# Nanobody mutations against acyl carrier protein

The target was acyl carrier protein from Gammaproteobacteria.

Target sequence: MNSYEQSYQQTLQQLKEKLIELFELEEAELVADARLYQDLDIDSIDTVDLMVELKKHIGKDLSPKLFKDARTIDDVVKIIVEI

Starting nanobody, numbered sequentially along the chain: QVQLVESGGGLVQAGGSLRLSCAVSGRTGNFPTMGWFRQAPGKEREFVAGIALNGVTTYVADSAKGRFTISRDNAKNSVYLQMDSLKPEDTALYYCAASEAAGLSRAPEPGRYDYWGQGTQVTVSS

Modelled complex:
């Protein structure tokens, strides 16, 4: 598994743990193509809360404008890896 | 005011090389997504390559894979396109573009970019 894939899987796991903790979601719902709003009921306010909590663990600048085009779990993970 | 200024275009023989540069000014810090597009007369603007803020993750269009390399120098707020093995069909006006959004999966979409340069002409003769 290359360096990008390792970072992706680590970030995906961190995101899933926070989604479960903050929004009481089930792990089975947290598939890569799950849509944040339509599938998981995560709105823009929820997304800000999520990024605040993730920043504590990831240590990257997770400003909301970076994520304006993110719609799925996969989108969020890729953005975190790429910044 | 944010400005993107391309340079490095010119006339080159088929099989030759050129290196394009894009200097970003008027912004503190670096754009999370930078890209290169091109447009030949009578054709739609075509994505060439994109690069993420980390300077390592890139996305190169199929027409350019193996021939073109995108890179960036965040200290100089600059983005580059190394073009090797040039073909006449590479003749186009090349544009630098920048986005405040991250995520290279949508890098080919022109509408995601907030700022555009004026372009630099690349002409490849046979």
């Amino acid at each position: 598994m290359n360096s990008y894939e390792q970072s992706y899987q680590q970030t995906l796991q961190q995101l899933k743990e926070k989604l479960i903790e903050l929004f009481e979601l089930e792990e089975a719902e947290l598939v890569a193509d799950a849509r944040l709003y339509q599938d998981l009921d995560i709105d823009s306010i929820d997304t800000v809360d999520l990024m605040v909590e993730l920043k504590k663990h990831i240590g990257k600048d997770l400003s909301p404008k970076l994520f304006k085009d993110a719609r799925t779990i996969d989108d969020v993970v890729k953005i975190i890896v790429e910044i | 005011q944010v400005q993107l200024v391309e340079s490095g275009g010119g006339l080159v023989q088929a099989g030759g090389s050129l290196r394009l540069s894009c200097a970003v000014s008027g912004r503190t810090g670096n754009f999370p997504t930078m890209g290169w597009f091109r447009q030949a007369p009578g054709k739609e603007r075509e994505f060439v390559a994109g690069i993420a803020l980390n300077g390592v993750t890139t996305y190169v269009a199929d027409s350019a894979k193996g021939r073109f390399t995108i890179s960036r120098d965040n200290a100089k707020n600059s983005v580059y396109l190394q073009m090797d093995s040039l073909k006449p069909e590479d003749t186009a006006l090349y544009y630098c573009a920048a986005s405040e959004a991250a995520g290279l999966s949508r890098a080919p979409e022109p509408g995601r970019y907030d700022y555009w340069g004026q372009g630099t002409q690349v002409t490849v003769s046979s």

Binding was never measured, and every structure and outcome here is a computed prediction.

## A to V at position 102 and D to S at position 114

With these two CDR3 mutations applied, predicted binding was greatly reduced. In the parent, the nanobody's A102 lay against target L66 and I79 and shared a backbone hydrogen bond with L66, while its D114 formed a salt bridge with target K68. The variant could not be placed reliably on the target. Crowding by the branched valine or loss of the charge pair could have been responsible.

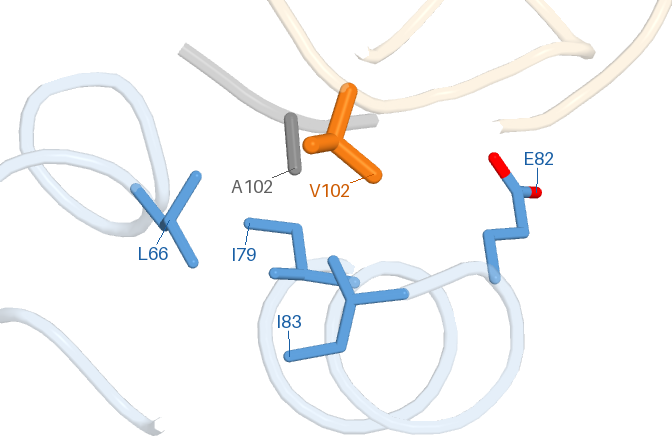
A to V at position 102, with the old side chain in gray, the new one in orange, and target L66, I79, E82 and I83 in blue. Dashes in these pictures mark polar contacts in a single prediction; only those that persist from model to model count as bonds in the text.

## A to Y at position 52 and N to F at position 54

Relative to the parent, this CDR2 design was predicted to bind far worse. Both original residues rested on target E82, and the nanobody's N54 also hydrogen-bonded to the backbone of target V81 and E82. No dependable complex emerged, perhaps because two aromatic rings were too bulky for this polar contact.

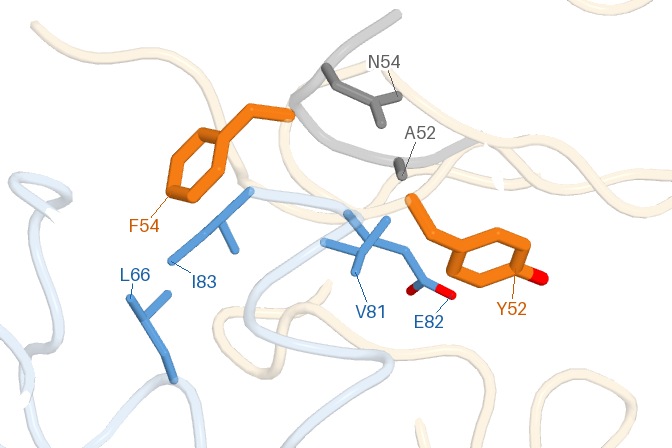
A to Y at position 52 and N to F at position 54, laid onto the parent's pose near target L66, V81, E82 and I83.

## A to T at position 101

The computed outcome of this CDR3 mutation was a loss of binding. Alanine had sat against target K68, whereas threonine only grazed target K65, L66, K68 and D69. The branched side chain apparently fitted less well than a methyl group, and the starting design remained the parent.

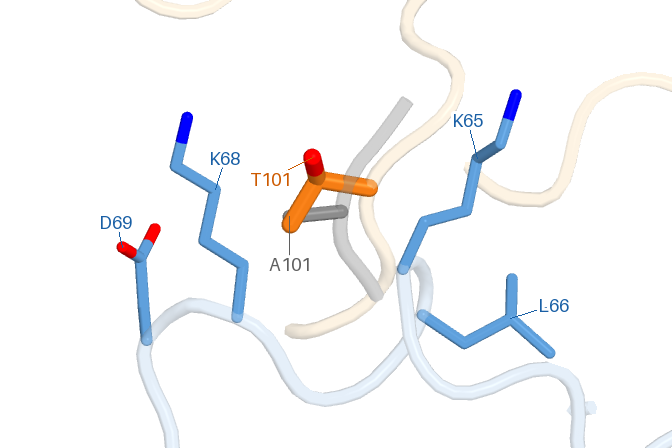
A to T at position 101, with target K65, L66, K68 and D69.

## R to K at position 112

When lysine was introduced here in CDR3, the modelled complex was tighter, and this design became the parent. K112 kept the arginine's salt bridge with target D69. Nearby, the nanobody's R106 gained its own salt bridge to D69 and no longer sat close to the like-charged target R71, although nanobody L104 lost its packing against target E82. The smaller cation may have let both positive side chains settle around the same carboxylate.

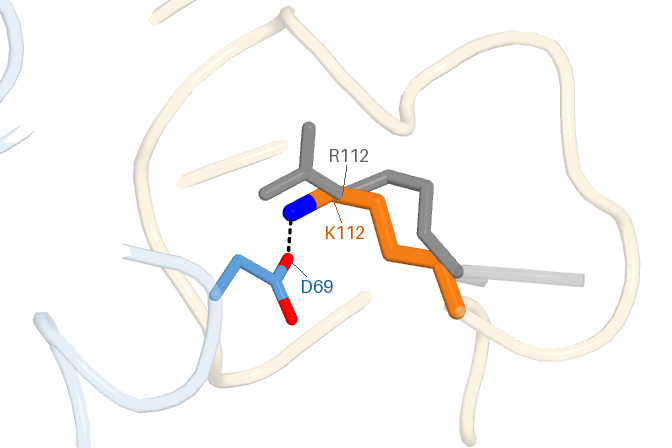
R to K at position 112, with target D69.

## A to T at position 101 and P to E at position 110

As a variant of the new parent, this design was a weaker predicted binder. The nanobody's A101 now only skimmed the target, while threonine leaned on target K68 and D69 and hydrogen-bonded to D69. Position 110 made no lasting contact as either residue. The added contacts did not explain the loss, and this design alone could not separate the two mutations.

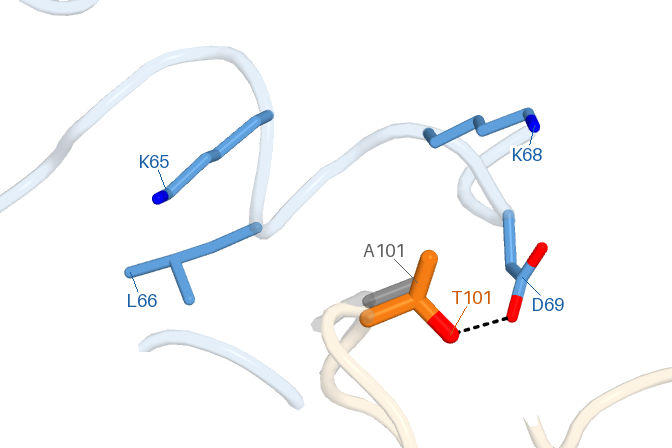
A to T at position 101, beside target K65, L66, K68 and D69.

## G to D at position 111

With this mutation applied, predicted binding was about maintained. Neither glycine nor aspartate engaged the target consistently, which probably explains why an extra negative charge was tolerated in this part of CDR3. The parent kept its glycine.

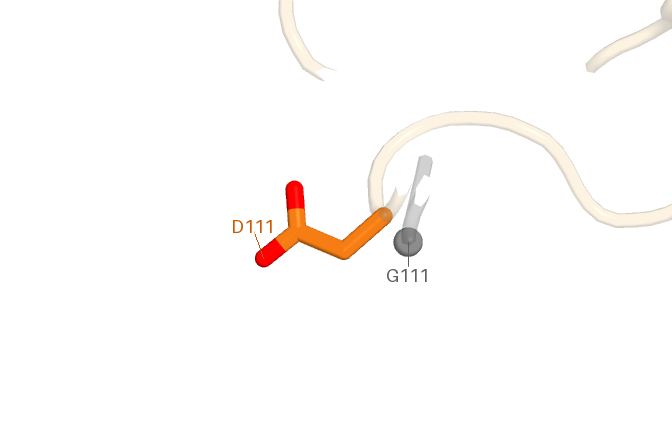
G to D at position 111, with no target residue near enough to draw.

## A to R at position 52 and T to K at position 57

Compared with the parent, this design was expected to bind far worse. The nanobody's A52 and T57 had both rested against target E82, and the variant had no reliable placement. Positive charges can complement a glutamate, but these long side chains may not have fitted where short ones already reached it.

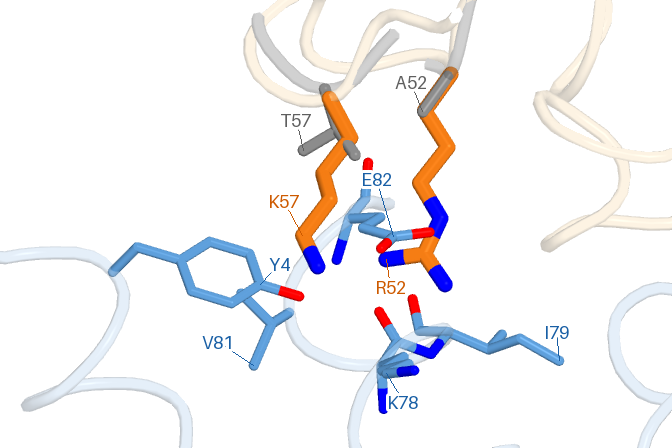
A to R at position 52 and T to K at position 57, laid onto the parent's pose near target Y4, K78, I79, V81 and E82.

## A to T at position 101

The predicted outcome of this mutation alone, in the K112 parent, was a loss of binding. Threonine again replaced alanine's glancing contacts with packing on target K68 and D69 and a hydrogen bond to D69. It had now done worse both with and without that bond, suggesting that the loop favored the smaller residue for reasons the contacts did not reveal.

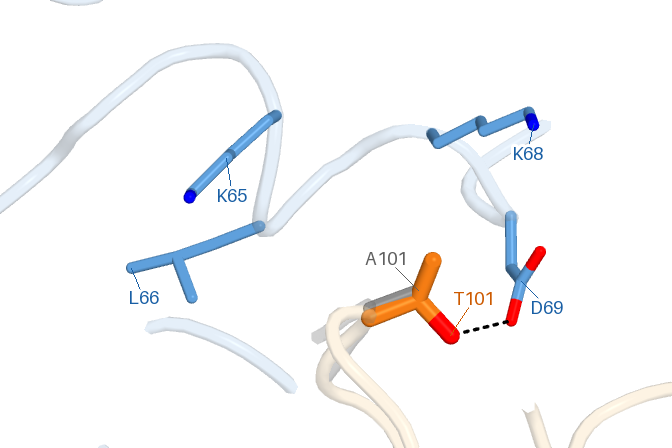
A to T at position 101, near target K65, L66, K68 and D69.

## L to S at position 53

When serine was introduced at this CDR2 position, the modelled complex was weaker. Leucine had lain against target I83, whereas serine only brushed target E82 and I83. The short, polar side chain presumably gave up a useful hydrophobic contact.

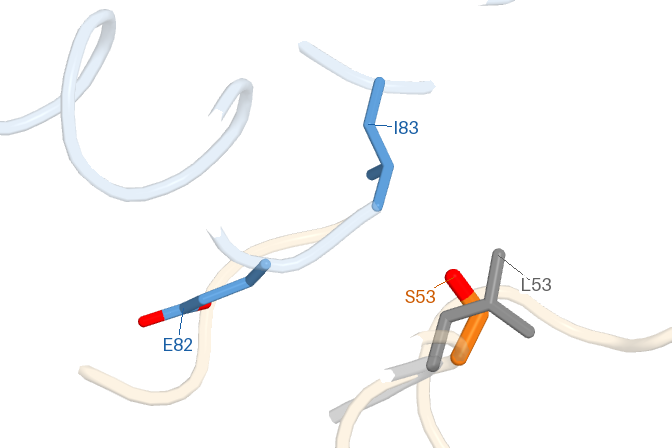
L to S at position 53, with target E82 and I83.

## P to E at position 110

As a single variant of the parent, this design was predicted to bind about equally well, and it was not carried forward. Neither proline nor glutamate held a contact with the target. This pointed to threonine at position 101 as the source of the loss when the two mutations were combined.

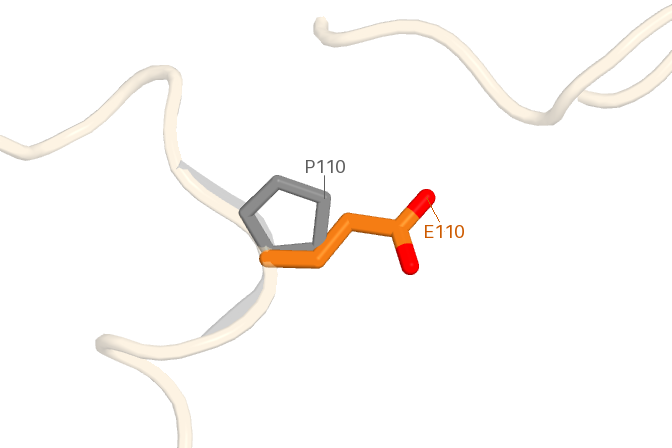
P to E at position 110, with no target residue close enough to show.

## G to F at position 29

With this CDR1 mutation applied, computed binding was sharply reduced. Neither residue touched the target steadily, and the nanobody's G103 even gained a backbone hydrogen bond to target E82. The contacts did not account for the loss, though an indirect effect on loop shape was possible.

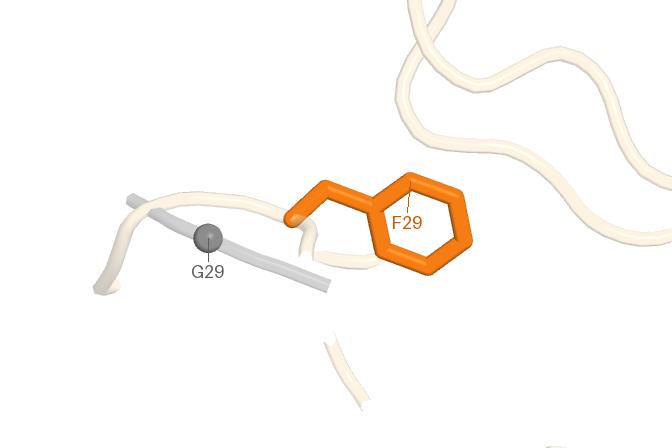
G to F at position 29, with no target residue near enough to appear.

## R to N at position 106

Relative to the parent, this CDR3 design was predicted to bind about the same, and arginine stayed. Asparagine still rested on target D69 but exchanged the salt bridge for a hydrogen bond. At target E82, the nanobody gained a backbone hydrogen bond from G103 and packing from L104. These contacts may have offset the lost charge pair.

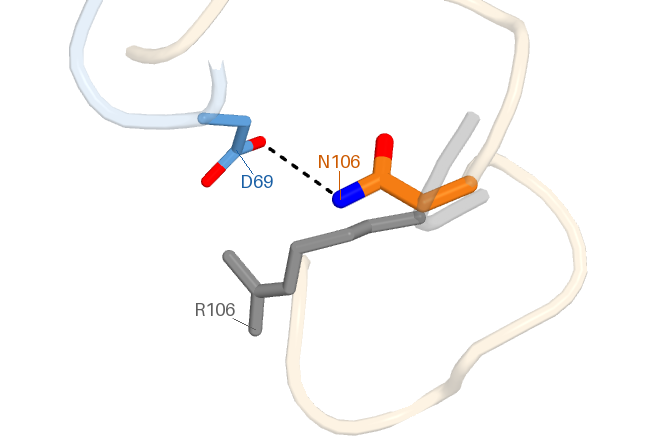
R to N at position 106, with target D69.

## E to W at position 100 and R to Y at position 106

The modelled outcome of these CDR3 mutations was a loss of binding. Tryptophan lay against target K65 in place of the glutamate's salt bridge. Tyrosine stayed against target D69 but traded the arginine's salt bridge for hydrogen bonds to the D69 backbone and target D75.

Elsewhere, nanobody A101 gained contact with target K68, nanobody G103 and L104 gained contacts with target E82, and nanobody R27 no longer lay near target K65. Losing the charge pairs may have outweighed all this, but neither mutation was tested alone.

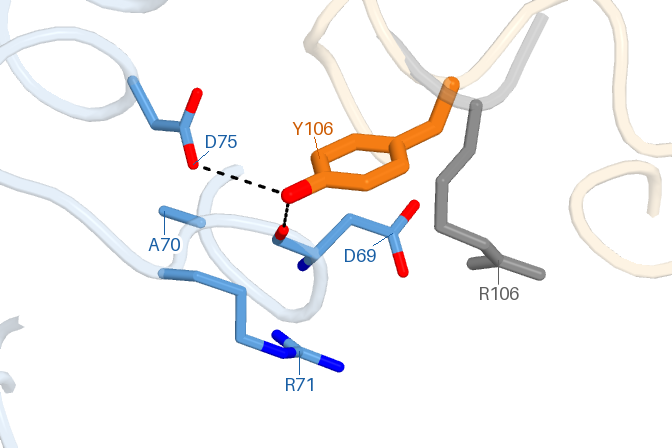
R to Y at position 106, with target D69, A70, R71 and D75.

## G to H at position 103

When histidine was introduced here, the predicted complex was much weaker. Glycine had only skirted target I79 and E82, whereas histidine met target D69 and hydrogen-bonded to it. The nanobody's R106 lost both its packing and its salt bridge with D69, although its A101 gained contact with target K68. The ring probably displaced a better partner for the aspartate.

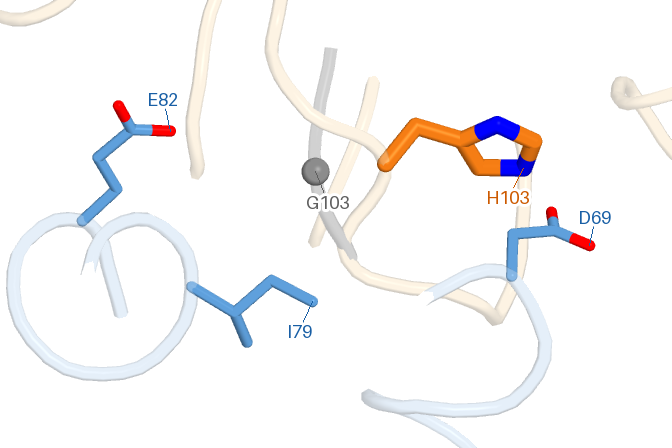
G to H at position 103, with target D69, I79 and E82.

## S to Y at position 105

As a variant of the parent, this CDR3 design was a far weaker predicted binder. Serine had made only slight contact with target D75. The tyrosine variant gave no trustworthy bound structure, so there were no new contacts to explain the loss.

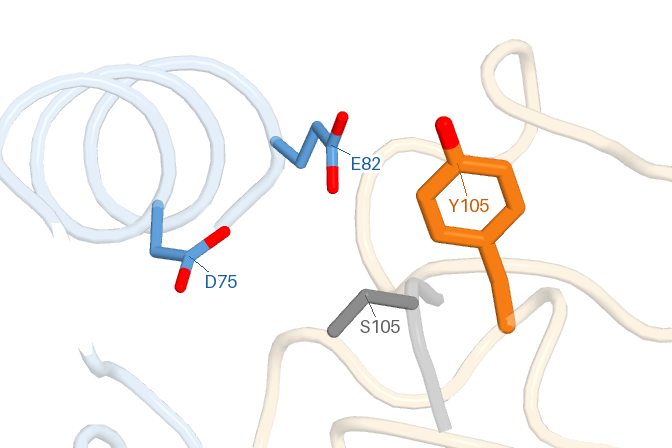
S to Y at position 105, laid onto the parent's pose near target D75 and E82.

## A to R at position 102 and R to L at position 106

With both mutations applied, expected binding fell steeply. In the parent, A102 nestled against target L66 and I79, and R106 paired with target D69. The variant found no convincing position on the target. Arginine likely suited the hydrophobic patch poorly, and leucine could offer the aspartate no polar partner, but their effects were not separated.

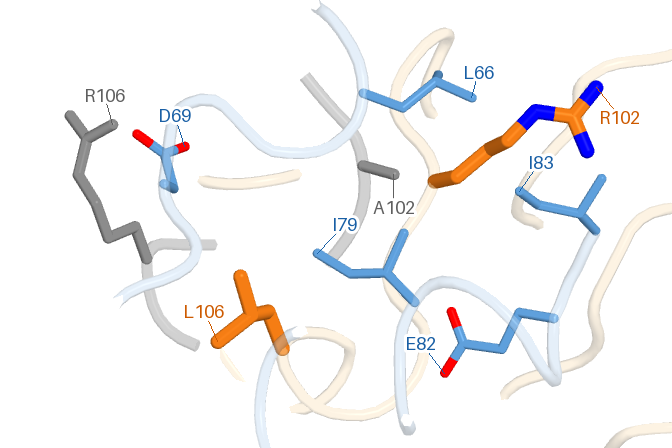
A to R at position 102 and R to L at position 106, with target L66, D69, I79, E82 and I83.

## G to F at position 29 and S to F at position 105

Relative to the parent, this design was predicted to bind better, and both mutations were kept. F29 made no lasting target contact. Where serine had scarcely reached target D75, F105 packed against target D69, D75, K78 and I79. The nanobody also gained a G103 backbone hydrogen bond and L104 packing at target E82.

Because F29 alone had done far worse, F105 appeared to drive the gain, plausibly by covering the target's isoleucine and the nonpolar parts of the charged residues around it. Tyrosine's hydroxyl may have been hard to accommodate there. However, F105 was never tested without F29, nor Y105 with it, so the two positions may have acted together.

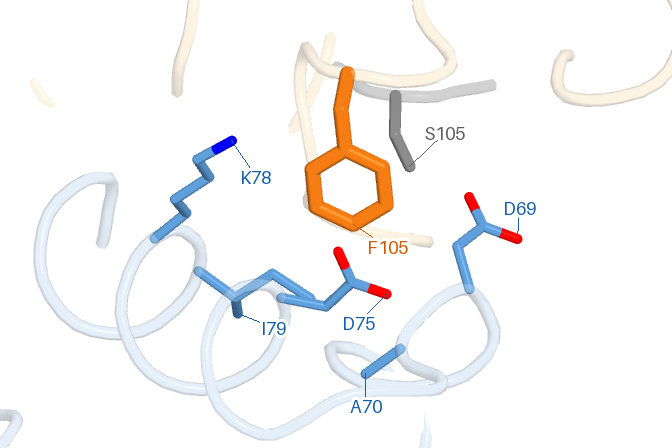
S to F at position 105, with target D69, A70, D75, K78 and I79.

## The final design and what the target favored

The best design combined G to F at position 29, S to F at position 105 and R to K at position 112. It was predicted to bind far better than the starting nanobody, with a confidently modelled interface.

Final sequence: QVQLVESGGGLVQAGGSLRLSCAVSGRTFNFPTMGWFRQAPGKEREFVAGIALNGVTTYVADSAKGRFTISRDNAKNSVYLQMDSLKPEDTALYYCAASEAAGLFRAPEPGKYDYWGQGTQVTVSS

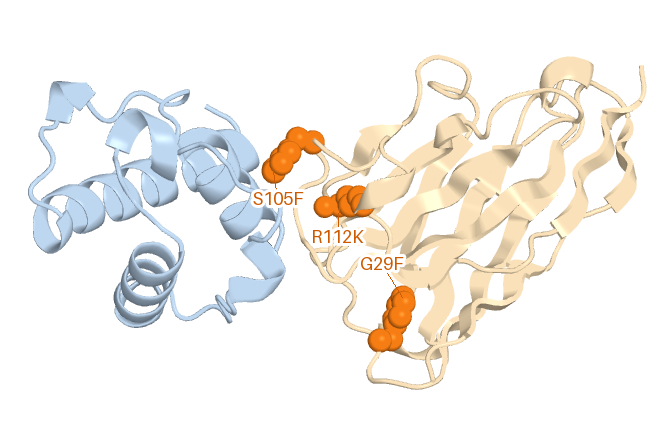
The whole final complex, with the target in pale blue, the nanobody in pale orange and the side chains that differ from the start as orange spheres.

The predictions favored an interface carried mainly by CDR3. It called for a small A102 against target I79 and the backbone of target L66, and a nonpolar F105 ring across target D69, D75, K78 and I79, seen only alongside F29. The nanobody's G103 and L104 backbones held target E82, and its acidic E100 paired with target K65. Its K112 and R106 both paired with target D69, with lysine preferred to arginine at 112 and asparagine tolerated at 106.

Outside CDR3, the nanobody's P32 rested on target L66, its hydrophobic L53 covered target I83, and its compact A52 and N54 met target E82, with N54 also bonding to the backbone of target V81. Acidic residues at nanobody positions 110 and 111 made little predicted difference.

The predictions disfavored threonine at 101, histidine at 103, tyrosine at 105, serine at 53 and phenylalanine at 29 on its own. Larger residues at 52, 54, 57, 100 and 102 also fared poorly, though only paired mutations tested them. Overall, the predictions favored keeping the close-fitting residues small and the charge pairs intact over simply adding hydrogen bonds.